# Mutating a nanobody against an AMP-dependent synthetase/ligase domain protein

The target is an AMP-dependent synthetase/ligase domain-containing protein from Streptosporangiaceae, possibly just one domain of it. The binder is a 124-residue nanobody.

Target sequence: MRALAAAVRKISPGRSDRIALLCPGTMRSHHIRHAILAAGAEAVQVSPLMSVDEIMRLLLDSGAVVMLCHRDMITLGSQAARMAGIRLFTIGPPSSAPGSDGRLEDLAEALVATAKG

Starting nanobody: QVQLQESGGGLVQAGGSLRLSCAASEHTSNIVTLGWFRQAPGKEREFVAAILWRDGTTYYADSVKGRFTISRDNAKRTQYLQMSSLKPEDTAVYYCAAIVRRESGRRSWSLIYWGQGTQVTVSS

Modelled complex:
């Protein structure tokens, strides 16, 4: 939790920044949402059932500055984020997702290593 | 500030065609996406089409796929919406849109700028 929250702060350092979350699975979504809140940001919940244009519109209307997108949703998430012109970071197991600016858990690991080092 | 000027709207018979144009008045170096939205009376503004500035990738609402084509001319800072096989359901005010990336320090965000709209009326 603390490492994930630190990674979120690194990605989006402004207080009360809005961070979009596209993550299927209630427990996974709740876990990442908690990290967003612990970082001092606001979560914008994005339904996996929304179309690309609905997601893009939500991103713009909410003022989201970045999207956290589960790798299983990367096609939908990357298209919407590209249209809206915001960065996207993946969550979940490692993958080579196109259109991603990185993986949240990798950033969290890197921050822990730096702090120990 | 980006200012957008639409043109090309009007009255057309069902099955007809129209071409909408939208020119950016100045300073367009931070554009990420160009697009068109429309709003019929009593309805929310809905997405129609978009084209990404960098690579020209296009997206269309399902209701217009195969009938509308979005394109751009970067040298003229102009985007176009070619509308074909028009239906009465396409009647709306069409708004040109530009999504612009802004950065300040480590923060970045996107803003949407709207044109004033152009009326398209498709009679049966």
């Amino acid at each position: 939790m603390r490492a994930l929250a630190a990674a979120v702060r690194k990605i989006s350092p402004g207080r009360s920044d809005r961070i979009a979350l596209l993550c299927p699975g209630t427990m996974r979504s709740h876990h990442i949402r908690h990290a967003i809140l612990a970082a001092g940001a606001e979560a914008v919940q994005v339904s996996p059932l929304m179309s690309v244009d609905e997601i893009m519109r939500l991103l713009l209307d909410s003022g989201a500055v970045v999207m956290l997108c589960h790798r299983d949703m990367i096609t939908l998430g990357s298209q919407a984020a590209r249209m809206a012109g915001i960065r996207l970071f993946t969550i979940g197991p490692p993958s080579s997702a196109p259109g991603s600016d990185g993986r949240l858990e990798d950033l969290a690991e890197a921050l822990v290593a730096t702090a120990k080092g | 500030q980006v200012q957008l000027q639409e043109s090309g709207g009007g009255l057309v018979q069902a099955g007809g065609s129209l071409r909408l144009s939208c020119a950016a008045s100045e300073h367009t170096s931070n554009i990420v996406t160009l697009g068109w939205f429309r709003q019929a009376p009593g309805k929310e503004r809905e997405f129609v089409a978009a084209i990404l500035w960098r690579d020209g990738t296009t997206y269309y609402a399902d209701s217009v796929k195969g009938r509308f084509t979005i394109s751009r001319d970067n040298a003229k800072r102009t985007q176009y919406l070619q509308m074909s096989s028009l239906k009465p359901e396409d009647t709306a005010v069409y708004y040109c849109a530009a999504i612009v990336r802004r950065e300040s320090g480590r923060r970045s965000w996107s803003l949407i700028y709207w044109g004033q709209g152009t009326q398209v009326t498709v009679s049966s």

The site centers on two helical stretches of the target, one bearing Met56 and Leu60, the other Gln79, Arg82, Met83 and Ala84. Numbering is sequential along each chain, with no antibody scheme.

All structures and outcomes here are model predictions, not experimental results. A script picks the mutations, and each mutant is compared with the best design so far, the baseline.

## Arg107 to Tyr and Ser110 to Val

Which way does predicted affinity move with these CDR3 mutations?

Result: Sharply downward.

In the starting binder, Arg107 forms a salt bridge with the target's Asp17, and Ser110 hydrogen-bonds to the target backbone at Ala84 and Gly85. Tyrosine lacks the charge and valine the hydroxyl. The mutant has no reliable pose, and either loss could be responsible.

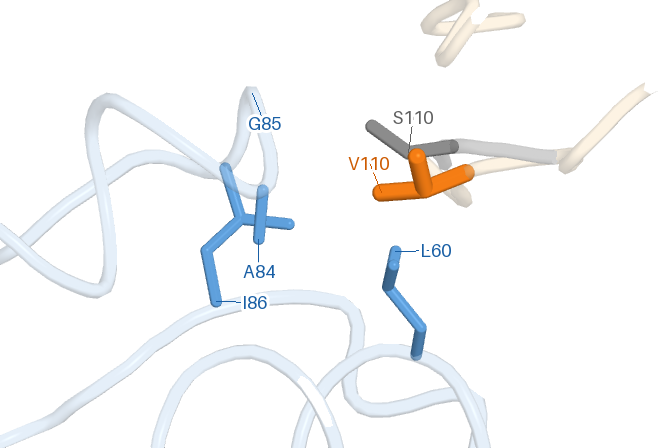
Ser110 to Val, overlaid on the baseline pose near target Leu60, Ala84, Gly85 and Ile86, with the old side chain gray, the new one orange and the target blue. Here and below, any dashes link polar atoms that lie close in one sampled model; the discussion ignores those that don't recur across predictions.

## Ala50 to Leu and Ile99 to Val

Is this pair expected to increase affinity?

Result: No, a large decrease is expected.

The binder's Ala50, in CDR2, only grazes the target's Met83, while Ile99, in CDR3, rests against target Leu60 and Ala84. With one enlarged and the other trimmed, the model finds no convincing complex.

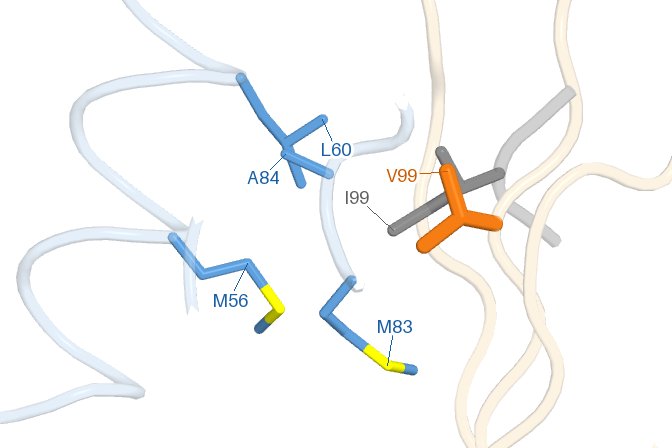
Ile99 to Val beside target Met56, Leu60, Met83 and Ala84.

## Ile99 to Met and Ser108 to Ala

Any binding benefit from these CDR3 changes?

Result: None. They are a serious predicted liability.

Methionine puts a longer, floppier chain where Ile99 meets the target's Leu60 and Ala84. Ser108 merely brushes target Val65, so position 99 is the likelier cause, but there is no dependable pose to confirm it.

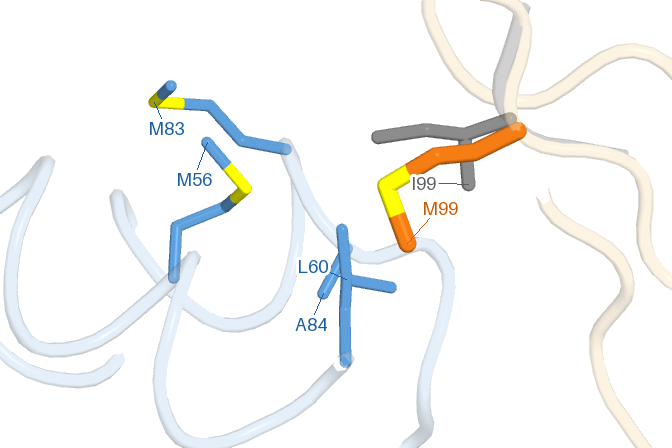
Ile99 to Met, overlaid on the baseline pose by target Met56, Leu60, Met83 and Ala84.

## Ala50 to Leu

What would you expect from this mutation alone?

Result: Expect much weaker binding, going by the model.

Replacing the small alanine beside the target's Met83 is enough to leave the pose uncertain. Leucine may not fit this arrangement of the interface. It could also account for the earlier result with Val99.

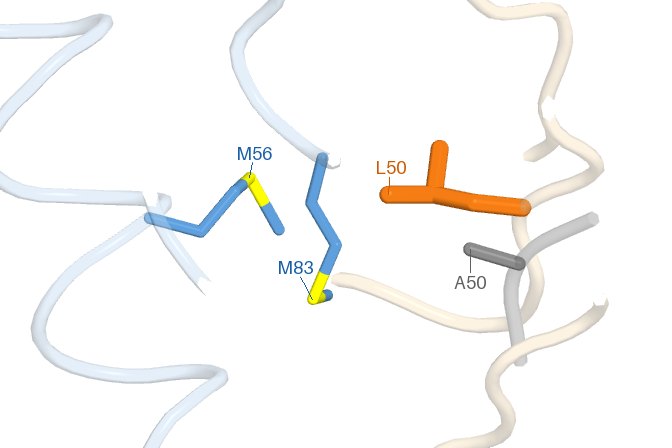
Ala50 to Leu next to target Met56 and Met83.

## Ile99 to Val and Ser110 to Gly

Where does predicted affinity go when both CDR3 residues shrink?

Result: Upward.

Val99 keeps isoleucine's contacts with the target's Leu60 and Ala84. Gly110 gives up serine's backbone hydrogen bonds and just skims Leu60. The binder's Arg101 moves its hydrogen bond from the backbone of target Gly85 to that of Ala84, and Arg107 loses its salt bridge.

These contacts do not explain the gain, though smaller residues might let the loop settle more comfortably. Both mutations enter the baseline.

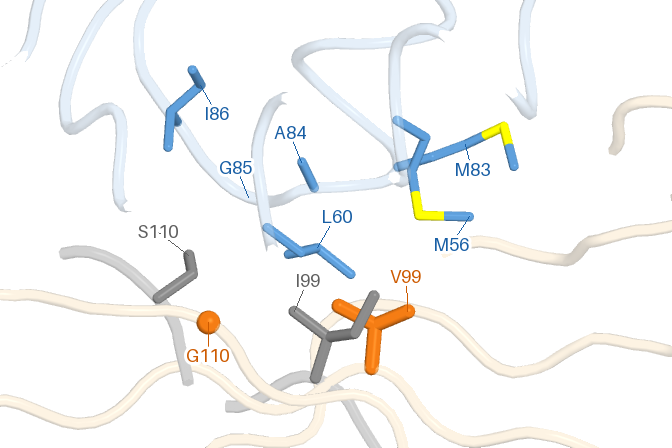
Ile99 to Val and Ser110 to Gly with target Met56, Leu60, Met83, Ala84, Gly85 and Ile86.

## Asp55 to Trp and Gly110 to Phe

Are these aromatic residues expected to raise affinity?

Result: No, a steep drop is expected.

Tryptophan removes the salt bridge between Asp55, in CDR2, and the target's Arg82. Phenylalanine adds a ring where glycine sits close to target Leu60. Lost charge pairing or crowding could each explain why no credible pose emerges.

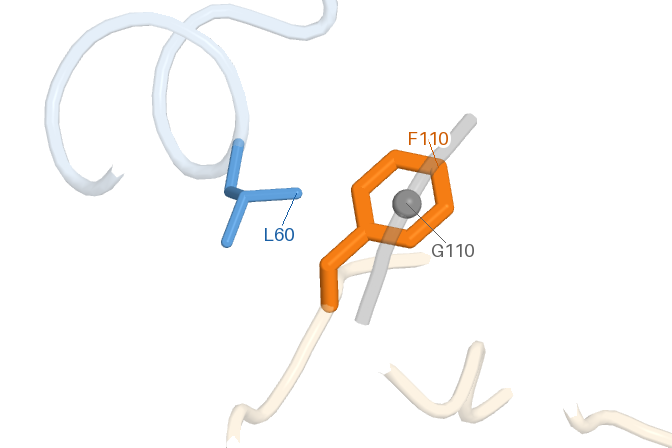
Gly110 to Phe near target Leu60.

## Asn30 to Gly

Does binding benefit from this CDR1 mutation?

Result: No predicted benefit, and no real harm.

Neither asparagine nor glycine makes lasting contact with the target, which fits the neutral outcome. The baseline keeps Asn30.

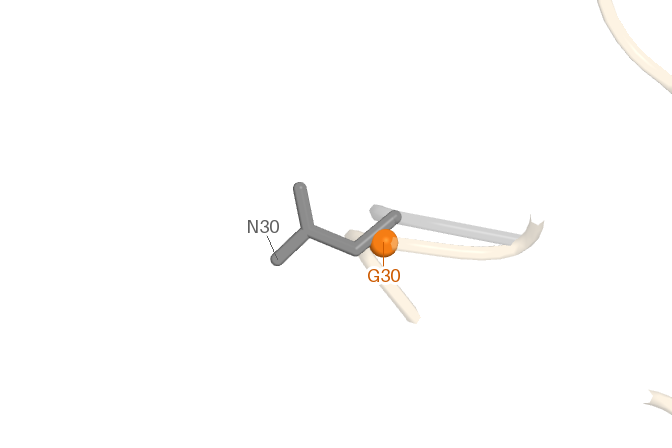
Asn30 to Gly, with no target residue close enough to draw.

## Thr57 to Ile and Gly110 to Ala

What should you expect from these two substitutions?

Result: Far weaker binding is predicted.

The binder's Thr57, in CDR2, hydrogen-bonds to the target's Arg82, which isoleucine's side chain cannot do. Alanine adds a methyl group near target Leu60 and restricts the loop's backbone. The pose becomes unreliable, and the two effects cannot be separated.

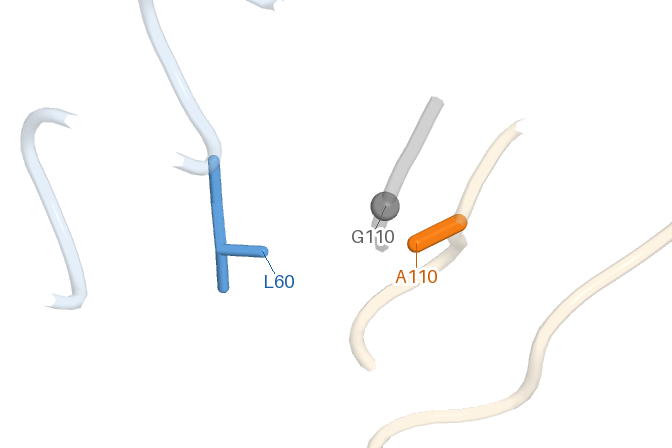
Gly110 to Ala, overlaid on the baseline pose beside target Leu60.

## Ala50 to Leu and Trp109 to Tyr

In which direction does this combination move predicted affinity?

Result: Upward.

The binder shifts on the target. Leu50 lies against target Arg82 and Met83, where alanine reached only Met83. Tyr109, in CDR3, contacts target Asp61, Ser62 and Gly63, whereas tryptophan had no steady partner.

Elsewhere, the binder's Thr33 gains a hydrogen bond to the Arg82 backbone, and Phe37 picks up target Met56 and Met83. Binder Phe47 leaves target Asp53 and Met83, and binder Val32 leaves target Gly85.

Leu50 hurt the starting design, so its effect seems to depend on its surroundings, which now include Val99, Tyr109 and Gly110. Both mutations are carried forward.

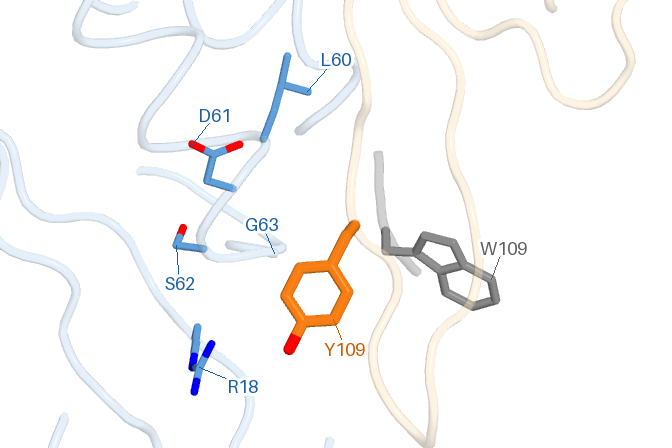
Trp109 to Tyr with target Arg18, Leu60, Asp61, Ser62 and Gly63.

## Arg101 to Ala and Arg107 to Trp

Is replacing these CDR3 arginines expected to increase affinity?

Result: No, a large decrease is expected.

Ala101 loses the hydrogen bond to the target's Ala84 backbone and hardly reaches Gly85. Arg107 had a salt bridge with target Glu42 and a hydrogen bond to the Ser16 backbone, despite lying against the like-charged Arg18. Trp107 instead meets target Lys10, Ile11, Pro13 and Phe89 in a different pose. The arginines may help orient the binder.

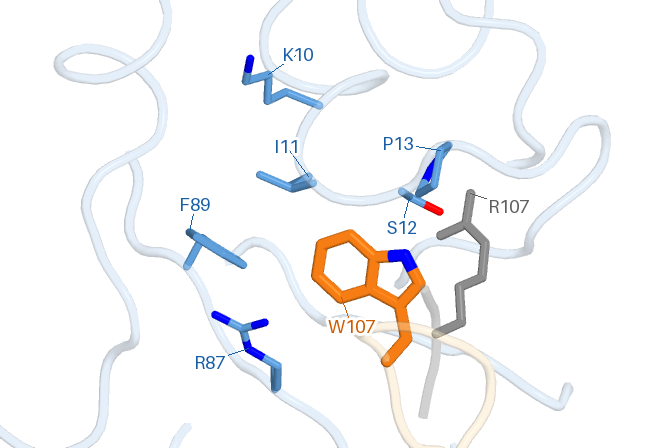
Arg107 to Trp, with the old binder overlaid on the new pose, by target Lys10, Ile11, Ser12, Pro13, Arg87 and Phe89.

## Leu50 to Ala and Gly110 to Ser

Any binding benefit from restoring these starting residues?

Result: None. The model makes them a major liability.

Alanine gives up leucine's reach across the target's Arg82 and Met83. Gly110 now forms a backbone-to-backbone hydrogen bond with target Leu60, a close approach that serine might disturb. No trustworthy pose remains, suggesting that at least one original residue no longer suits the shifted interface.

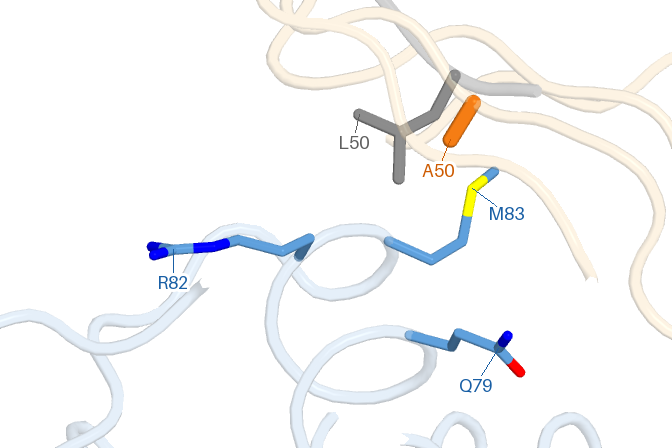
Leu50 to Ala beside target Gln79, Arg82 and Met83.

## Leu50 to Met and Val99 to Leu

What would you expect from these hydrophobic swaps?

Result: Expect much weaker binding, according to the prediction.

In the baseline, Leu50 touches the target's Arg82 and Met83, and Val99 touches its Leu60 and Met83. Both replacements are longer, and the model cannot place the mutant with confidence. Shape probably matters around Met83, beyond simply being nonpolar.

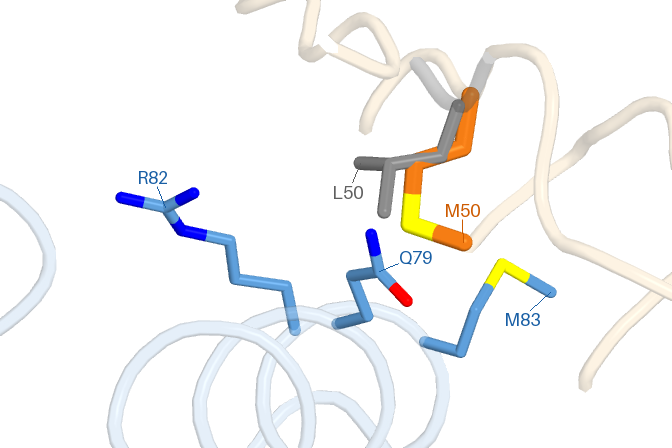
Leu50 to Met, overlaid on the baseline pose by target Gln79, Arg82 and Met83.

## Tyr59 to Lys and Tyr109 to Met

Which way does predicted affinity move when these tyrosines go?

Result: A long way down.

Tyr59, in CDR2, leans on the target's Arg82, so lysine would bring two positive charges together. Methionine removes the ring lying along target Asp61, Ser62 and Gly63. Either could be why the pose is no longer well defined.

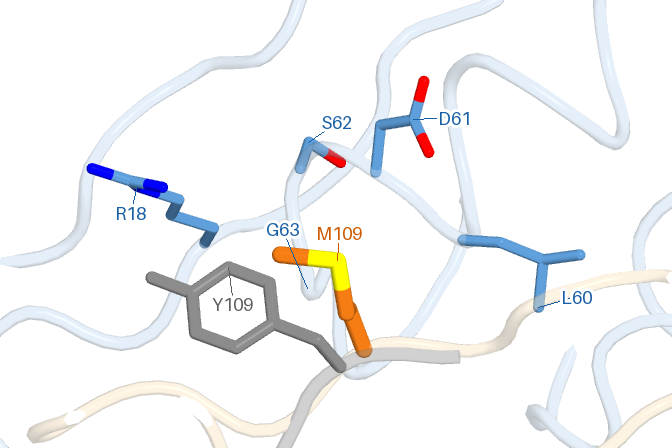
Tyr109 to Met, overlaid on the baseline pose near target Arg18, Leu60, Asp61, Ser62 and Gly63.

## Arg101 to Tyr and Arg106 to Glu

Are these CDR3 mutations expected to increase affinity?

Result: No, a large fall is expected.

Tyr101 keeps a hydrogen bond to the target's Ala84 backbone and adds packing against Leu60 and Ala84. Glu106 loses arginine's faint contact with target Arg15 and Ser16. Farther off, the binder's Thr33 loses its hydrogen bond to the Arg82 backbone, and Tyr109 slips off target Asp61. Those losses may outweigh the local gain, though they do not clearly explain so large a drop.

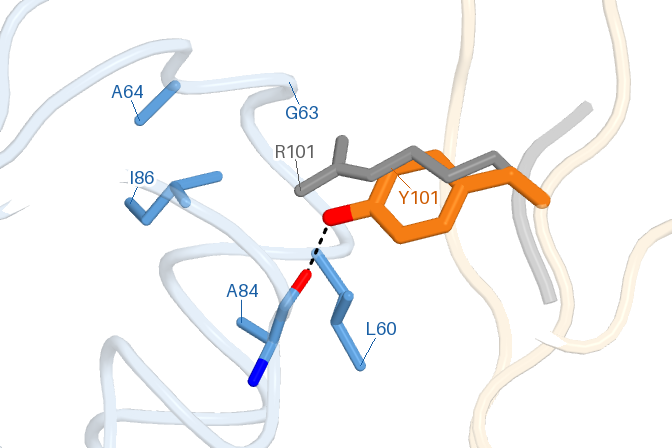
Arg101 to Tyr with target Leu60, Gly63, Ala64, Ala84 and Ile86.

## Tyr59 to Asp

Any binding benefit from an acidic residue here?

Result: Yes, a predicted benefit.

Tyrosine only packed against the target's Arg82. Asp59 forms a salt bridge with it, and also touches and hydrogen-bonds to target Gln79. Charge pairing is the likely reason, consistent with the poor showing of the Lys59 mutant.

The gain comes despite the binder's Glu44 approaching the target's like-charged Glu54, Val99 leaving target Leu60, and Thr33 losing a hydrogen bond to the Met83 backbone. Asp59 is kept.

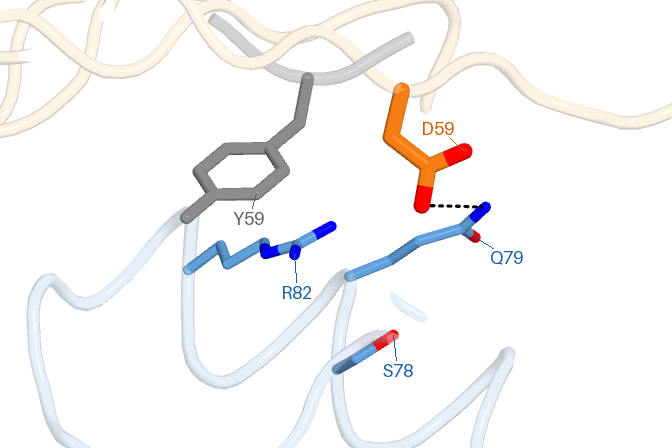
Tyr59 to Asp beside target Ser78, Gln79 and Arg82.

## The resulting design

The best design carries Ala50 to Leu, Tyr59 to Asp, Ile99 to Val, Trp109 to Tyr and Ser110 to Gly. It is predicted to bind far better than the starting nanobody, with a confidently modelled interface.

Final sequence: QVQLQESGGGLVQAGGSLRLSCAASEHTSNIVTLGWFRQAPGKEREFVALILWRDGTTDYADSVKGRFTISRDNAKRTQYLQMSSLKPEDTAVYYCAAVVRRESGRRSYGLIYWGQGTQVTVSS

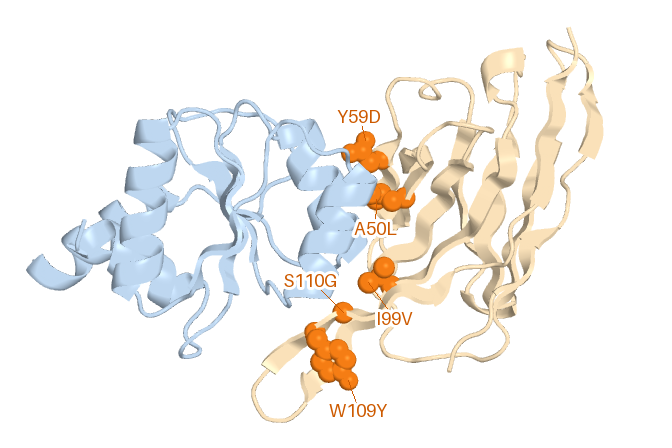
The final complex, with the target pale blue, the binder pale orange and the side chains that differ from the start as orange spheres.

## What this target wants

The predictions favor close nonpolar packing over the target's Met56, Leu60 and Met83. The binder's Leu50, Val99 and framework Phe37 and Phe47 gather around Met83, while Ile112 covers Met56 and Leu60, and Trp114 also touches Met56. Leu50 is favored only in the company of Val99, Tyr109 and Gly110.

Around that core, they favor polar partners: binder Asp59 for the target's Arg82 and Gln79, Thr33 for the Arg82 backbone, Arg101 for the Ala84 backbone, and Arg45 for target Asp53. Asp59 is the only gain traced to a single mutation. Tyr109 and Gly110 each arrive in an improved pair, though neither is a main contact in the final model.

The predictions argue against longer side chains at binder position 99, reintroducing a side chain at 110, positive charge at 59, removing polar groups at 55 or 57, and replacing Arg101 or Arg107. All these warnings come from double mutants, so none is firmly pinned to one position.